Interviewer: How does an antibody grip a patch where greasy side chains lie among charged ones?

Designer: It has to cover the nonpolar surface without stranding charges away from water. Here the patch is a mostly helical site on a Bradyrhizobium protein containing a translation initiation factor IF-2 N-terminal domain. Every structure, gain, loss and tie is computed, not measured.

Interviewer: The target is: MTDSSAELARLMKVSEAIVAELERQGVADAVADLGFDPMRMAKAVIRAADGDVVPFPGATRPGPTSSG

The starting Fv is: VH: QITLKESGPTLVKPTQTLTLTCTVSGFSLTKGFVHWIRQPPGKALEWLGVIYKKGSAKYNAAFMSRLTITKDNSKNQVVLTMNNMDPVDTATYYCARLVWVILSFDYWGQGTLVTVSS VL: DIQMTQSPSSLSASVGDRVTITCKASQDVSYNLAWYQQKPGKAPKLLIYDTSIRYTGVPDRFSGSGYGTDFTFTISSLQPEDIATYFCQQSYGGIITFGQGTKLEIK

Co-folded model of the target and the binder:
């Protein structure tokens, strides 16, 4: 499996999880009617999970941690 | 095997109401968004509207005054009703499934040509 | 409503040629752009979604690129079976509009 094939598979898995949760919460139709894009949301979620650690306001940058 | 099939009259007279039925198989109407799309001969596809999973609908503003889309989950059917037909409404009418995660139509019915003439 | 304008309206090319079709949106549609192939008397067939992702089973000679308002569809080496009309479709904001199509012929 190539890197881009694995990236797409992960993106689709996260996208489908987002849709499934919106369905479980009973808001899928309303959210779809507004033009929600699950793939764009999935990309944002993956970016946040994979490495964008943002320091808390008022704190000096701590040394490396796994999740802060 | 996912399929969609349009059925209904192929000839209507001006001012009459068109009713078309889309029968789906291989997926639940609670698991996809079914749209109606038409194509006048030799022209571009025109989106008509969508029926959502719980039964609300959204319509193309150009058609909404004479267009109704409904569904019956137990029969796996989506129904298009278009009032006050005119010869310019002559087109092939398709139902198609939009997959939300890709925002694209992965399965289409074969289409049914509806001719509006006196 | 967002309008999609395709260029060219029709195109003749030889087997093996690189073919490029463009689609312009009247306003920003982000990556929400798909491409379809339609053969005479048949329903459209999905080729590309999200600007550049090939749908399952689509040969890799078909590709797409772009963002925002300007989108390009390319056939890298035209095959005889690629005779068809090609359409773009946008889906931004929950409204669907299609390009007017490009009729592709083999000379």

Numbering is sequential along each chain. Antibody residues carry VH or VL, and the rest are the target's. What does VL Y31G do?

Designer: This CDR-L1 tyrosine rests against R40. The predicted effect is positive, and the swap stays. Glycine makes no lasting contact, so the contacts don't explain the gain.

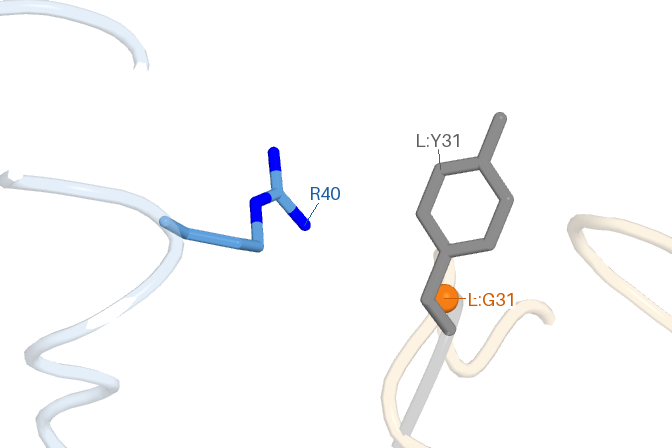
VL Y31G near R40, with the old side chain gray, the new residue orange and the target blue. Throughout, dashed lines are the polar contacts of just the one model drawn; some don't hold up in repeat predictions, and the text doesn't count them.

Interviewer: And VH K53S with VL D50Y?

Designer: The CDR-H2 lysine forms a salt bridge with E23 and a backbone hydrogen bond with D29. The CDR-L2 aspartate touches M39 and pairs with K43. This mutant ranks higher, becoming the best design so far. Serine keeps the backbone bond and tyrosine lies against M39, so both salt bridges seem dispensable, perhaps because water competes for exposed charges.

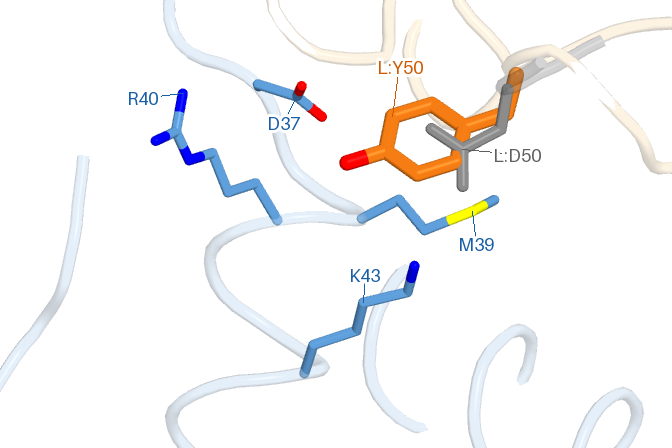
VL D50Y with D37, M39, R40 and K43.

Interviewer: What about VH S56T and VH L103R?

Designer: The serine grazes D29, and the CDR-H3 leucine leans on D37. The pair is predicted to be harmful and is dropped. Threonine has no stable contact, while arginine meets D37 and bonds to the G35 and F36 backbone. Those bonds may not repay confining a long, charged side chain.

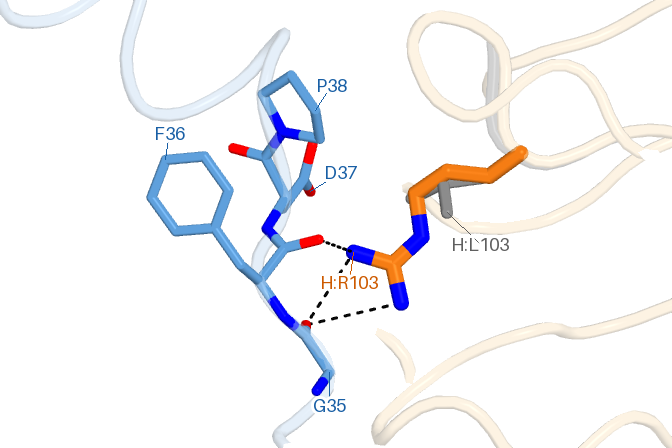
VH L103R beside G35, F36, D37 and P38.

Interviewer: VH Y52H with VH V101S?

Designer: The CDR-H2 tyrosine covers D29, A32 and D33, hydrogen bonding to D33. The CDR-H3 valine touches M12, S15, E16 and V19. The mutant ranks lower. Histidine loses the D33 bond, and serine gains a backbone bond to S15 but leaves M12. Reduced nonpolar coverage at either position could be responsible.

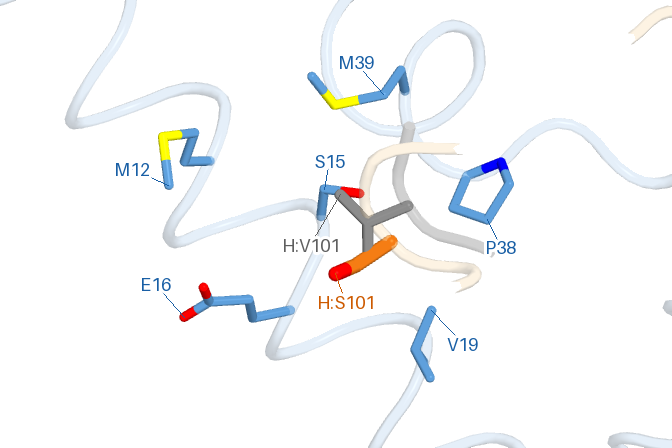
VH V101S among M12, S15, E16 and V19.

Interviewer: How do VH F33Y and VH W100F fare?

Designer: The CDR-H1 phenylalanine touches A32. The CDR-H3 tryptophan sits in a pocket of V19, L22, A28, V31, A32, F36 and P38, bonding to the F36 backbone. The predicted effect is positive, so both swaps join the best design so far. The new tyrosine hydrogen bonds to the side chain and backbone of D29. The new phenylalanine gives up L22 and the F36 bond but keeps the other contacts. Either the added bonds or an easier pocket fit might help.

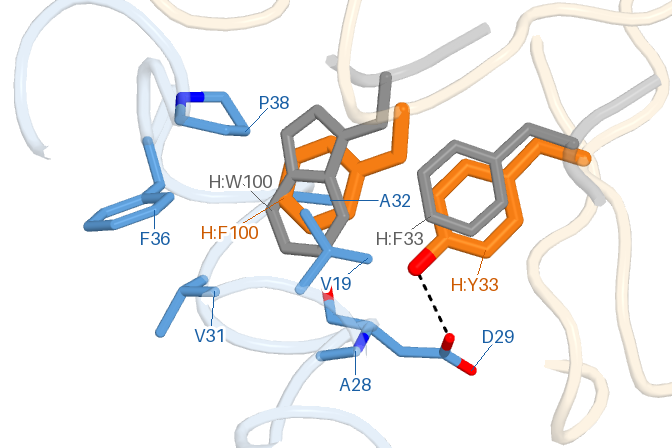
VH W100F and VH F33Y with V19, D29, A32, F36 and P38.

Interviewer: Suppose VH Y33F comes with VH K58S?

Designer: The tyrosine holds D29, and the CDR-H2 lysine bonds to the D33 backbone. The pair is predicted to be harmless, but isn't kept. Phenylalanine touches only A32, while serine and VH Y52 bond to D33. Either these bonds compensate or the hydroxyl at VH 33 matters little.

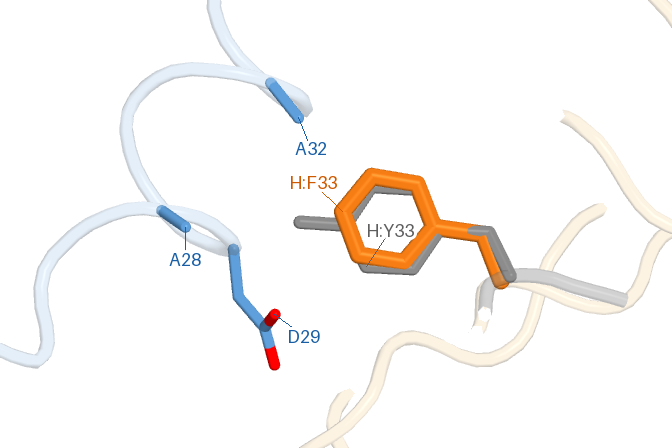
VH Y33F near A28, D29 and A32.

Interviewer: And VL S30N alone?

Designer: This CDR-L1 serine lies against R40. The ranking hardly moves, so serine stays. Asparagine touches R40 too, and a bond gained between VL N32 and D37 may offset one lost between VH Y33 and the D29 backbone.

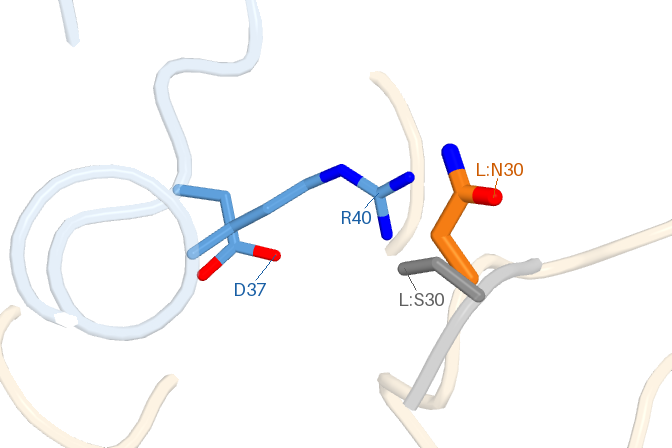
VL S30N beside D37 and R40.

Interviewer: VL S30A with VL Y92H?

Designer: The serine meets R40, while the CDR-L3 tyrosine has no consistent target partner. The predicted effect is neutral, and neither is adopted. Alanine still reaches R40 and histidine remains unengaged, suggesting tolerant positions at the rim.

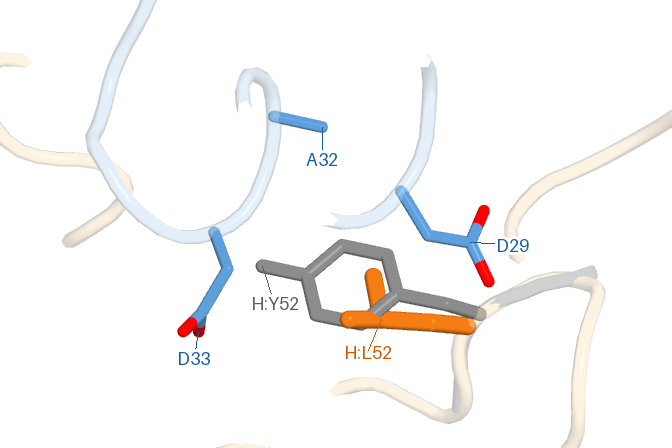
VL S30A and VL Y92H with D37 and R40.

Interviewer: What happens with VH Y52L and VL Y49M?

Designer: The VH tyrosine spans D29, A32 and D33, and the VL tyrosine, a framework residue, touches M39. This mutant ranks far lower. Leucine misses A32, methionine only brushes M12, and VH Y33 and VH F100 also lose contacts. Flat rings may support the surrounding interface, though the blame can't be divided.

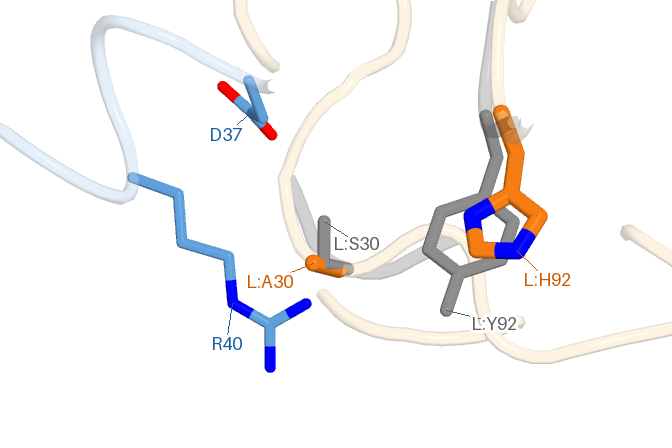
VH Y52L against D29, A32 and D33.

Interviewer: VH S53D and VH F100Y?

Designer: The serine's backbone bonds to D29, and the phenylalanine fills the pocket. The predicted effect is negative. Aspartate keeps the bond but puts a like charge beside D29. Tyrosine bonds to the A32 and F36 backbone but loses packing against A28, V31 and F36. Repulsion and a poorly accommodated hydroxyl are both plausible causes.

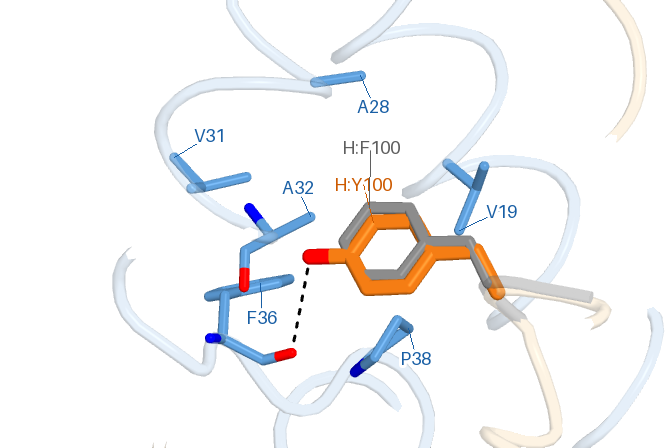
VH F100Y among V19, A28, V31, A32, F36 and P38.

Interviewer: How about VH L103N with VL Y50H?

Designer: The leucine rests on D37 and P38, the tyrosine on M39. The mutant ranks about level and is set aside. Asparagine bonds to the F36 backbone, histidine keeps M39 and bonds to D37, and VH K58 pairs with D33. Polar gains may balance lost packing.

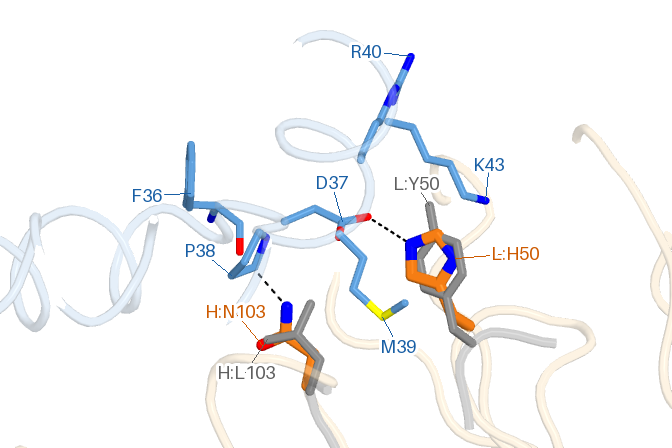
VL Y50H and VH L103N near F36, D37, P38 and M39.

Interviewer: VH Y33A with VL Y50G?

Designer: The first tyrosine engages D29 and A32, the second M39. The pair is predicted to be very harmful. No reliable pose emerges, so new contacts can't be described. Removing two rings probably strips support from both sides of the site.

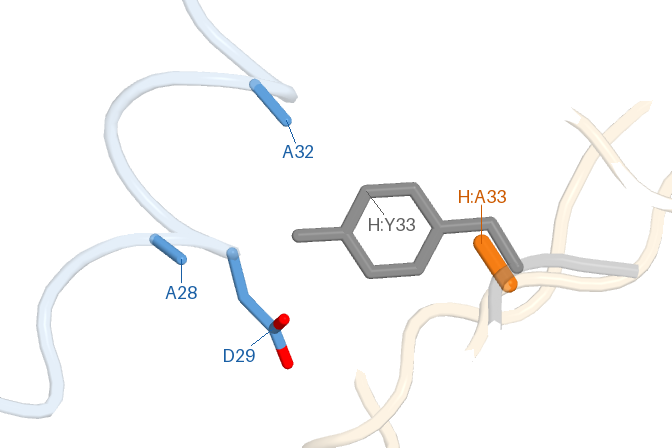
VH Y33A laid onto the earlier design's pose, near A28, D29 and A32.

Interviewer: And VH F100Y with VL I53M?

Designer: The phenylalanine occupies the pocket, and the CDR-L2 isoleucine touches L8 and M39. This ranks lower. Methionine loses L8, while tyrosine again trades packing for backbone bonds. The repetition suggests that the pocket dislikes the hydroxyl, although neither mutant isolates it.

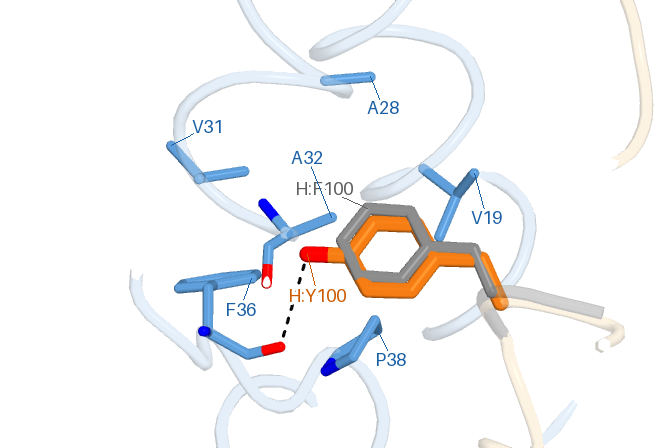
VH F100Y with V19, A28, V31, A32, F36 and P38.

Interviewer: What of VH Y33T and VH F100W?

Designer: The tyrosine contacts D29 and A32, beside the phenylalanine's pocket. The predicted effect is negative. Tryptophan regains L22 and the F36 bond, but threonine makes no lasting contact. Extra pocket contacts apparently can't replace a ring at VH 33.

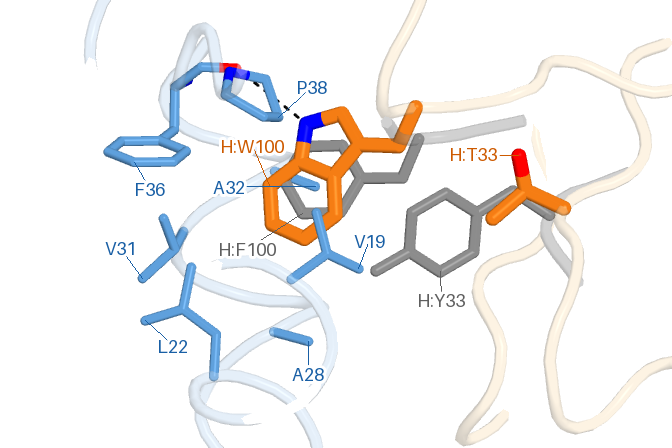
VH F100W and VH Y33T with V19, L22, D29, A32 and F36.

Interviewer: VH G55K with VH L103P?

Designer: The CDR-H2 glycine skims D29, and the leucine covers D37 and P38. The mutant ranks much lower. Neither replacement holds the target, and VH Y33, VH Y52 and VH S53 each lose a D29 contact. Losing glycine or adding proline restricts the backbone, so either loop may be distorted.

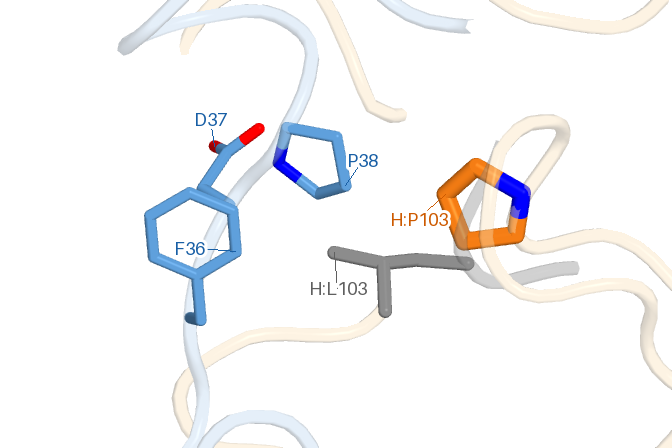
VH L103P beside F36, D37 and P38.

Interviewer: And VH F100L with VL Y50D?

Designer: The phenylalanine lines the pocket, and the tyrosine meets M39. The predicted effect is strongly negative. Leucine reaches only V19, A32 and P38, while aspartate keeps M39 and pairs with R40 and K43. Salt bridges seemingly can't make up for the lost rings.

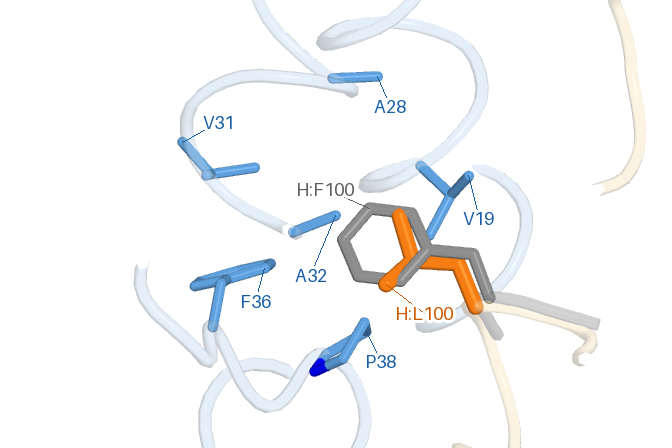
VH F100L among V19, A28, V31, A32, F36 and P38.

Interviewer: Which design comes out best overall?

Designer: The one carrying VH F33Y, VH K53S, VH W100F, VL Y31G and VL D50Y. It ranks far higher than the start, with a confidently predicted interface.

Its sequence is: VH: QITLKESGPTLVKPTQTLTLTCTVSGFSLTKGYVHWIRQPPGKALEWLGVIYSKGSAKYNAAFMSRLTITKDNSKNQVVLTMNNMDPVDTATYYCARLVFVILSFDYWGQGTLVTVSS VL: DIQMTQSPSSLSASVGDRVTITCKASQDVSGNLAWYQQKPGKAPKLLIYYTSIRYTGVPDRFSGSGYGTDFTFTISSLQPEDIATYFCQQSYGGIITFGQGTKLEIK

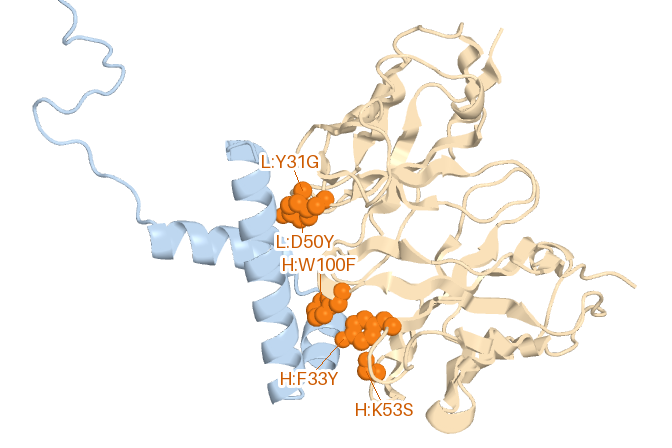
The whole final complex, with the target pale blue, the binder pale orange and the changed side chains as orange spheres.

Interviewer: So what does this target want?

Designer: With the caution that most swaps come in pairs, the predictions favor phenylalanine at VH 100 in the nonpolar pocket, flanked by valine at VH 101. They favor rings at VH 33 and VH 52 over D29 and A32, and VL Y49, VL Y50 and VL I53 around M39. Small, neutral residues appear to suit VH 53, VH 55 and VL 31, while VL 30 and VL 92 look tolerant. They argue against replacing the interface rings with nonaromatic residues, and against tyrosine at VH 100, an acid beside D29, or proline or arginine at VH 103. Throughout, they tend to reward preserved packing more than added salt bridges or hydrogen bonds.